# Fitting a nanobody to a flea NTF2-related export protein

A binder for this site must solve two chemical problems at once. The surface offers nonpolar and aromatic side chains, which can be buried away from water, but close by lie charges of both signs, which are costly to bury without partners. The target is NTF2-related export protein 2-like from *Ctenocephalides felis*, and the binder is a nanobody. All structures and binding outcomes here are predictions from modeled complexes, not measurements.

Target sequence: MEQIDNNTACQVAEAFVKVYYETMDKRRHGMADLYLDTGILVWNGNSSSGKEAIQKYLSDLPPSEHLTLTLDAQPVTGEEVGSQPTVLITVSGRVKYNPESTNVTRIPFFQNFLLTCQAGIWYIVSDTVRHQR

Starting nanobody: QVQLVESGGGLVQPGGSLRLSCAASRSFDDLFYSGWYRQAPGKERESVASHPRIGYPQYADSVKGRFTISRDNAKNTVYLQMNSLKPEDTAVYYCTTRELGKKELSWGQGTQVTVSS

In silico complex, binder last:
């Protein structure tokens, strides 16, 4: 059985979310390393597929400062995910873009990650983010 | 450019233990993974152990259960604890890293481990 339990899924999610937003906010050039070669990013409806397209899209976004407020994680099982450990993560929070500027407000966001583990490394299979207007 | 300095190698009898250390010039927050390779005389360099930024350590089958990789993030140092050493473990051991956003590995200069009676 290659399914992970709920405690492990939560531990993975907490570690991953910390790394994701620190990388996004402070080390944006390294974002692509978090994704599978076949990873998909959907950013407010805009799709980018593969590490290079994802890196370019994210690098073109303004600097950011994320605050995570909620985190939910669950292991995912079944034929669709195959035999590799897989975790679904849901995050809500707020983000500032161009945080050094005056009159910048925090925008609510919701984000879902599907992660899978290959050779001991957790990678993003899909990443969907929506900002509230 | 990441600079890596290994230490802790030496001569040890079969069944003995050694702990290798590798100090990195960069914070582990800047690295995608760290690891150890080894090269025995006349053989190709092979991966021994790795520790990813997110995930679990991985080991070569020949060292599972005997070697343990670990990290001290405050010291930017990765360790390889080698127990139950065998003559087959004799090699030069190299610390490696890959920086976030880069394709190439960075390598240390290596430290000799010799397991002999």
């Amino acid at each position: 059985m290659e399914q992970i339990d709920n405690n492990t899924a939560c531990q993975v999610a907490e570690a991953f979310v910390k790394v994701y937003y620190e990388t996004m906010d402070k080390r944006r050039h390294g974002m692509a390393d978090l994704y599978l070669d076949t990873g998909i990013l959907v950013w407010n409806g805009n799709s980018s597929s593969g590490k290079e397209a994802i890196q370019k899209y994210l690098s073109d976004l303004p600097p950011s400062e994320h605050l995570t407020l909620t985190l939910d994680a669950q292991p995912v099982t079944g034929e669709e995910v195959g035999s590799q450990p897989t975790v679904l993560i849901t995050v809500s929070g707020r983000v500032k873009y161009n945080p050094e500027s005056t009159n910048v407000t925090r925008i609510p966001f919701f984000q879902n990650f599907l992660l899978t583990c290959q050779a001991g490394i957790w990678y993003i299979v899909s990443d969907t983010v929506r900002h509230q207007r | 450019q990441v600079q890596l300095v290994e230490s802790g190698g030496g001569l040890v009898q079969p069944g003995g233990s050694l702990r290798l250390s590798c100090a990195a010039s960069r914070s582990f927050d800047d690295l995608f993974y760290s690891g150890w390779y080894r090269q025995a005389p006349g053989k190709e360099r092979e991966s021994v152990a790795s520790h990813p930024r997110i995930g679990y350590p991985q080991y070569a089958d020949s060292v599972k259960g005997r070697f343990t990789i670990s990290r001290d993030n405050a010291k930017n140092t990765v360790y390889l604890q080698m127990n139950s050493l065998k003559p087959e473990d004799t090699a030069v051991y190299y610390c490696t890293t890959r920086e976030l956003g880069k394709k190439e590995l960075s390598w240390g200069q290596g430290t000799q481990v010799t397991v002999s009676s």

Residues are numbered sequentially along each chain, not by an antibody scheme. Initially, the nanobody's CDR2 loop lies against target Phe16 and Val19, on a helix, and Ile121 and Trp122, on a strand. CDR1 and CDR3 reach target Arg27 and Asp33. Each candidate is made from the running best and compared with it.

## 1. F28L

The CDR1 substitution F28L leaves the nanobody about as likely to bind, by the model. Neither phenylalanine nor leucine makes steady contact with the target here. Neighboring binder Asp29 loses its packing and backbone hydrogen bond with target Arg27, apparently at little cost. The starting design remains the running best.

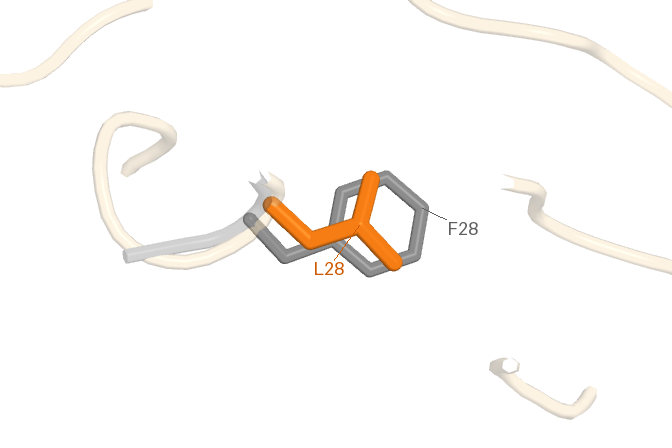
F28L, with the old side chain gray and the new one orange; target residues, blue in these close-ups, are too distant to appear here. Each close-up shows one of several predicted models, with close polar atoms joined by dashes; the discussion ignores those that don't recur across predictions.

## 2. G55Q and L100P

Combining G55Q in CDR2 with L100P in CDR3 gives a far poorer predicted binder, with no reliable placement on the target. In the running best, Gly55 grazes target Gly120 and Trp122, while Leu100 rests against target Arg27 and Asp33. Glutamine may crowd the first position, and proline may distort the loop at the second. Their effects cannot be separated, and neither is kept.

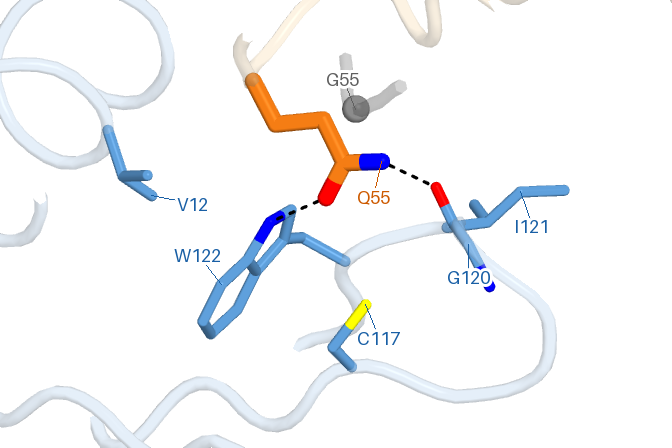
G55Q beside target Val12, Cys117, Gly120, Ile121 and Trp122.

## 3. P52D

With P52D in CDR2, the candidate is less likely to bind, by the model. Pro52 ordinarily lies against target Ile121, a nonpolar pairing. Aspartate would bring a charge to that surface and remove the ring that restrains the backbone. Either could matter, though the variant's position is too uncertain to tell. Proline stays.

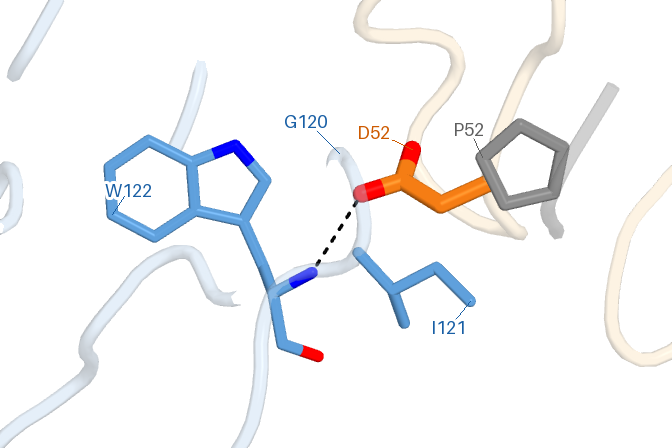
P52D near target Gly120, Ile121 and Trp122.

## 4. R98W

R98W, in CDR3, makes a much poorer predicted binder. Arg98 forms a salt bridge with target Asp33, and a neutral indole ring cannot replace that pairing of charges. The lost bridge, perhaps along with the added bulk, may explain why no dependable complex emerges. Arginine is retained.

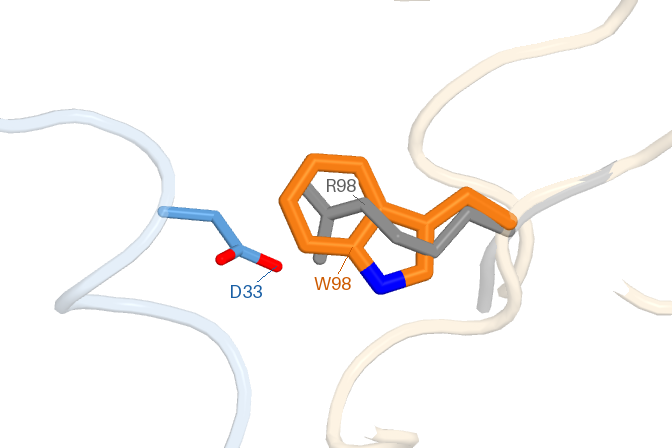
R98W and target Asp33, with the variant laid onto the earlier design's pose.

## 5. D29E and I54W

The candidate carrying D29E in CDR1 and I54W in CDR2 is more likely to bind, by the model. Glu29 preserves the salt bridge and backbone hydrogen bond to target Arg27 but loses the packing against it. Like aspartate, it sits near the similarly charged target Glu22.

Ile54 contacts target Phe16, Val19 and Trp122. The larger Trp54 keeps these partners, extends to target Asp33, Leu34 and Ile121, and still hydrogen-bonds to the Trp122 backbone. Binder Tyr56 also settles against target Gly120. Burial of nonpolar surface is a plausible explanation, but this comparison cannot credit either substitution alone. Both enter the running best.

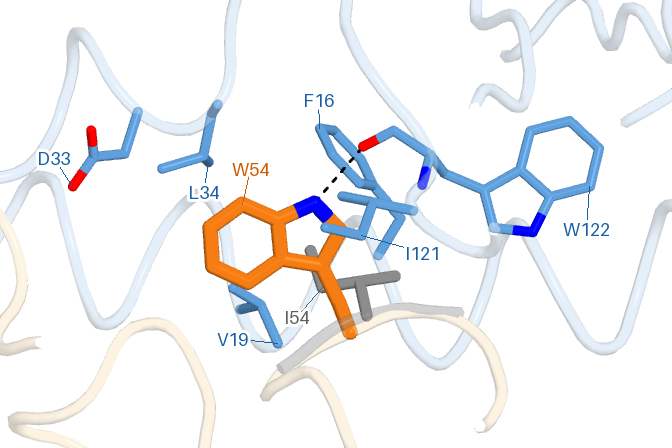
I54W among target Phe16, Val19, Asp33, Leu34, Ile121 and Trp122.

## 6. L100I

L100I in CDR3 yields a poorer predicted binder. Leu100 lies against target Asp33, whereas Ile100 meets target Gly30 instead. The two side chains are isomers, but isoleucine branches closer to the backbone, so shape is the probable cause. Leucine stays.

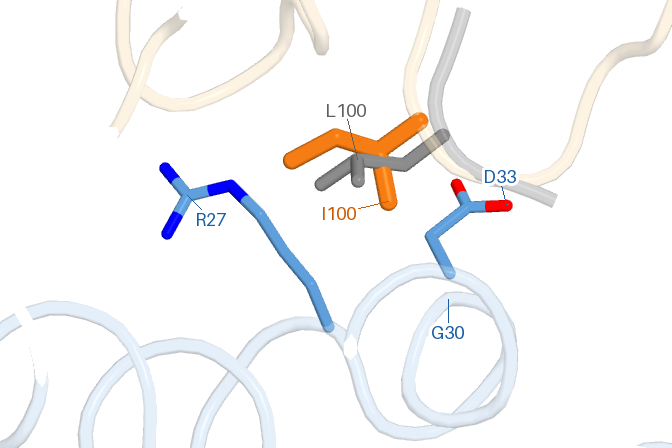
L100I with target Arg27, Gly30 and Asp33.

## 7. G55E

By the model, G55E in CDR2 leaves the nanobody far less likely to bind. Gly55 skims target Gly120, Ile121 and Trp122, and the glutamate variant has no well-defined position on the target. There may be too little room for a side chain, or the loop may need a backbone conformation that glycine adopts most easily. The substitution is dropped.

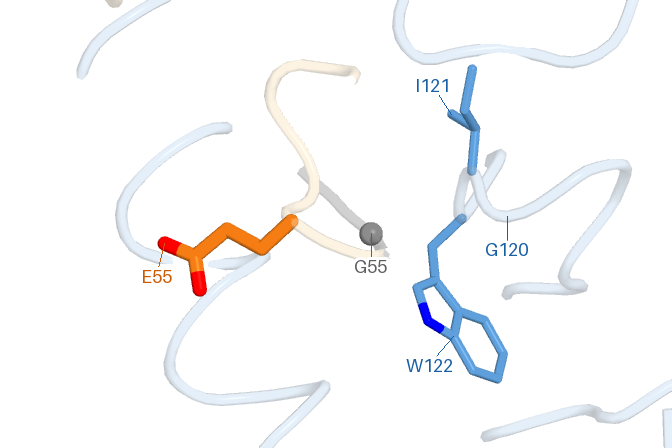
G55E near target Gly120, Ile121 and Trp122, with the variant laid onto the earlier design's pose.

## 8. L100I and G101D

Together, L100I and G101D in CDR3 produce a far poorer predicted binder, whose placement is uncertain. Both original residues engage target Asp33, Leu100 by packing and Gly101 through a backbone hydrogen bond. L100I alone causes a smaller decline, which suggests that Asp101 adds a penalty, possibly by bringing its negative charge close to the target's aspartate. Neither is carried forward.

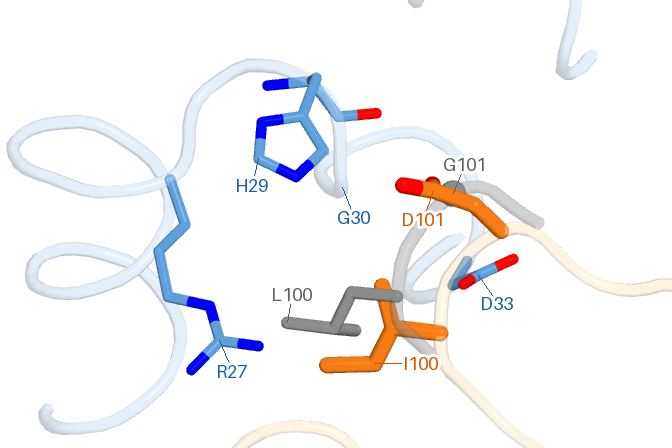
L100I and G101D beside target Arg27, His29, Gly30 and Asp33.

## 9. E29D

Reversing the CDR1 substitution with E29D gives an essentially equal predicted binder. Asp29 packs against target Arg27 and keeps the backbone hydrogen bond, although the salt bridge is absent in this complex. Either acid remains close to target Glu22. Because this candidate differs from the start only by I54W, it points to tryptophan as the source of candidate 5's gain. The running best keeps Glu29.

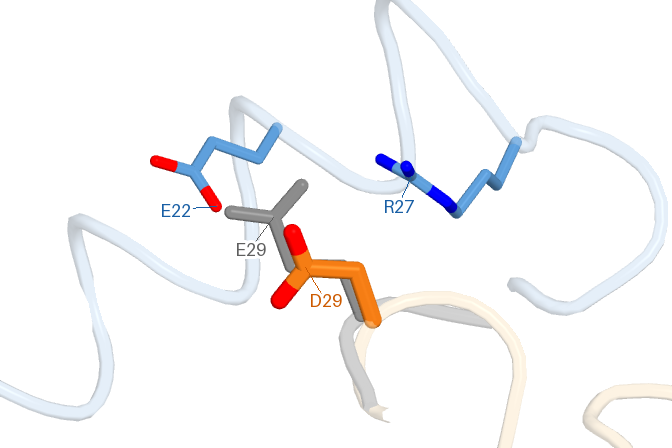
E29D with target Glu22 and Arg27.

## 10. R53L

The CDR2 substitution R53L makes binding less likely, by the model. Arg53 hydrogen-bonds to target Thr23, despite lying near the positive charge of target Arg27. Leucine removes both the bond and the potential repulsion, and it leans on target Val19 instead. The polar interaction appears to be worth more than the nonpolar one, and arginine stays.

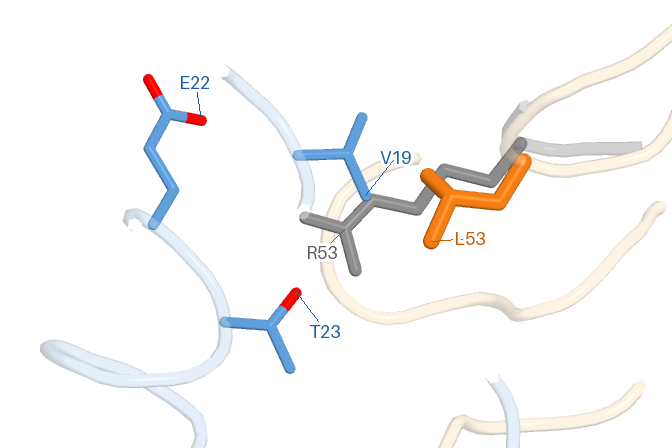
R53L near target Val19, Glu22 and Thr23.

## 11. G55R

A far poorer predicted binder results from G55R in CDR2. Glycine's light contact with target Gly120, Ile121 and Trp122 gives way to a complex that cannot be modeled with confidence. Positive and negative side chains now fare alike, as does neutral glutamine when combined with L100P. Size or backbone geometry therefore seems a better explanation than the sign of the charge. Gly55 is kept.

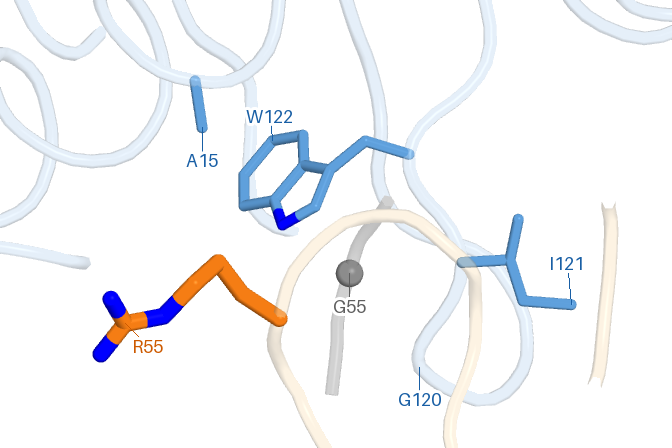
G55R beside target Ala15, Gly120, Ile121 and Trp122.

## 12. F32Y and Y56H

With F32Y in CDR1 and Y56H in CDR2, the nanobody is much less likely to bind, by the model, and lacks a trustworthy placement. In the running best, Phe32 rests on target Asp33, Ile121 and Tyr123. Tyr56 covers target Met1, Cys117 and Gly120, with a hydrogen bond between its backbone and that of Gly120. An added hydroxyl might be hard to accommodate at position 32, and histidine offers less nonpolar surface at 56. Either or both could be responsible, and both are discarded.

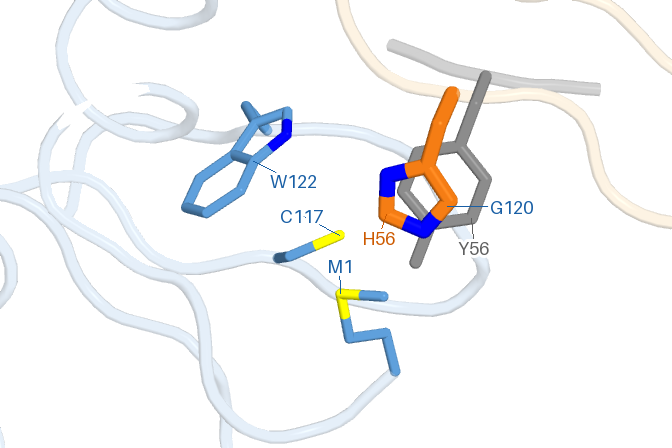
Y56H with target Met1, Cys117, Gly120 and Trp122.

## 13. W54L

W54L in CDR2 gives a better predicted binder. Leucine gives up tryptophan's contacts with target Val19, Asp33, Leu34 and Ile121, keeps Phe16 and Trp122, and reaches Ala15. Its backbone hydrogen-bonds to the backbone of target Trp122, and binder Tyr56 gains a hydrogen bond to the same residue.

Leucine thus outperforms tryptophan, which outperforms isoleucine, so size alone cannot explain the order. Isoleucine's branching near the backbone may be awkward here, and leucine may let the loop seat more comfortably than tryptophan does. Leu54 joins the running best.

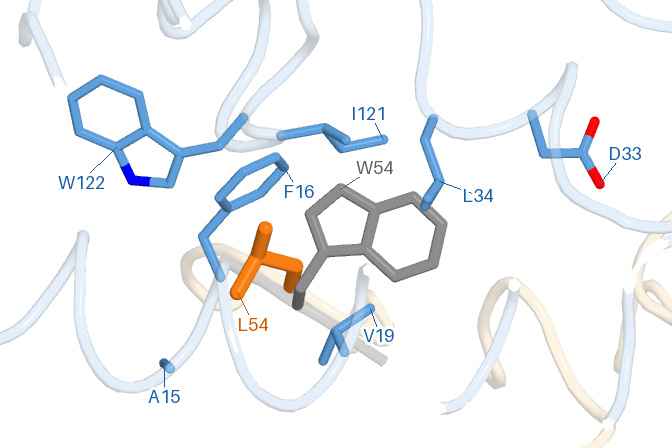
W54L among target Ala15, Phe16, Val19, Asp33, Leu34, Ile121 and Trp122.

## 14. P52S

After P52S in CDR2, the candidate is a poorer predicted binder. Serine still touches target Ile121, but its neighbors rearrange. Binder Arg53 exchanges its hydrogen bond to target Thr23 for a salt bridge with Glu22, and binder Leu54 shifts from target Ala15 and Trp122 to Val19 and Leu34. Since aspartate also fares worse here, proline probably helps hold the loop in shape. It stays.

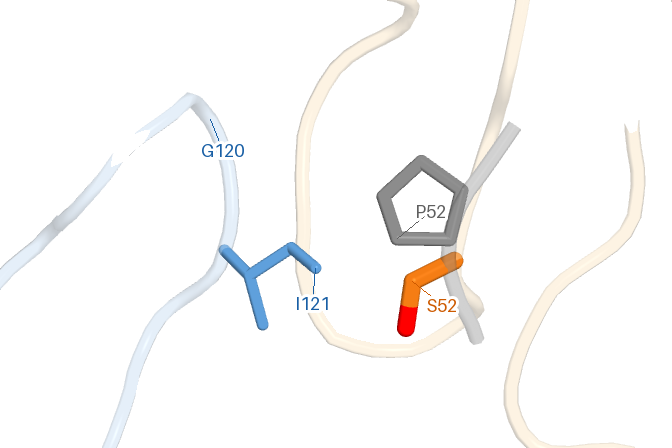
P52S beside target Gly120 and Ile121.

## 15. Y33I

Y33I in CDR1 makes the nanobody more likely to bind, by the model. Binder Tyr33 has no consistent target contact, and isoleucine only brushes target Ile121. So slight a contact does not explain the gain, which may arise indirectly from packing within the nanobody. The substitution is kept.

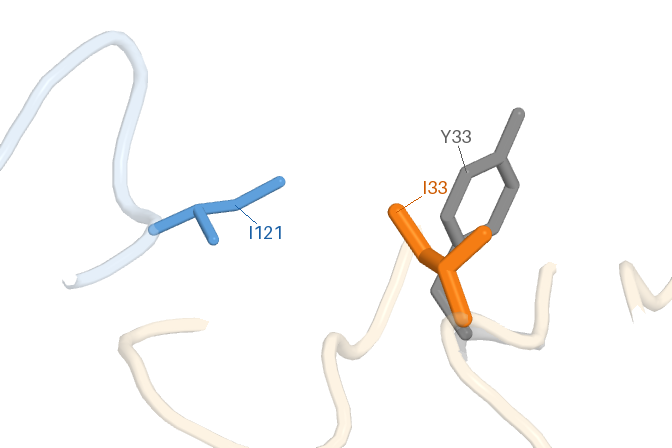
Y33I near target Ile121.

## What the predictions favor at this site

Candidate 15 is the best overall. It differs from the start by D29E, Y33I and I54L and is a far better predicted binder, with a confidently modeled interface.

Final nanobody: QVQLVESGGGLVQPGGSLRLSCAASRSFEDLFISGWYRQAPGKERESVASHPRLGYPQYADSVKGRFTISRDNAKNTVYLQMNSLKPEDTAVYYCTTRELGKKELSWGQGTQVTVSS

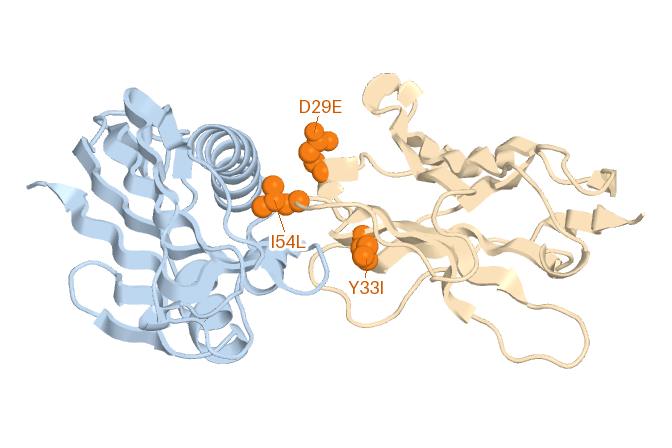
The final complex, with the target pale blue, the binder pale orange and the side chains that differ from the start shown as orange spheres.

The predictions favor a nonpolar center that fits closely without being as large as possible. Binder Leu54 meets target Ala15, Phe16 and Trp122, while Pro52 and Phe32 cover target Ile121. Binder Tyr56 and Gln58 lie along the target loop around Gly120, and the backbones at positions 54 and 56 hydrogen-bond to the target's backbone. The evidence for aromatic Phe32 and Tyr56 rests on their contacts and a joint substitution. Isoleucine is preferred to tyrosine at binder position 33, for unclear reasons.

Around this center, the predictions favor complementary polar groups. Target Asp33 is met by binder Arg98, Leu100 and the Gly101 backbone, and target Thr23 by binder Arg53. Target Arg27 pairs with binder Asp30, which is never varied, and also contacts position 29, where either acid serves.

The changes to avoid are long side chains in place of binder Gly55, polar replacements for Pro52, nonpolar replacements for Arg53 or Arg98, isoleucine at 100 and, probably, a negative charge at 101.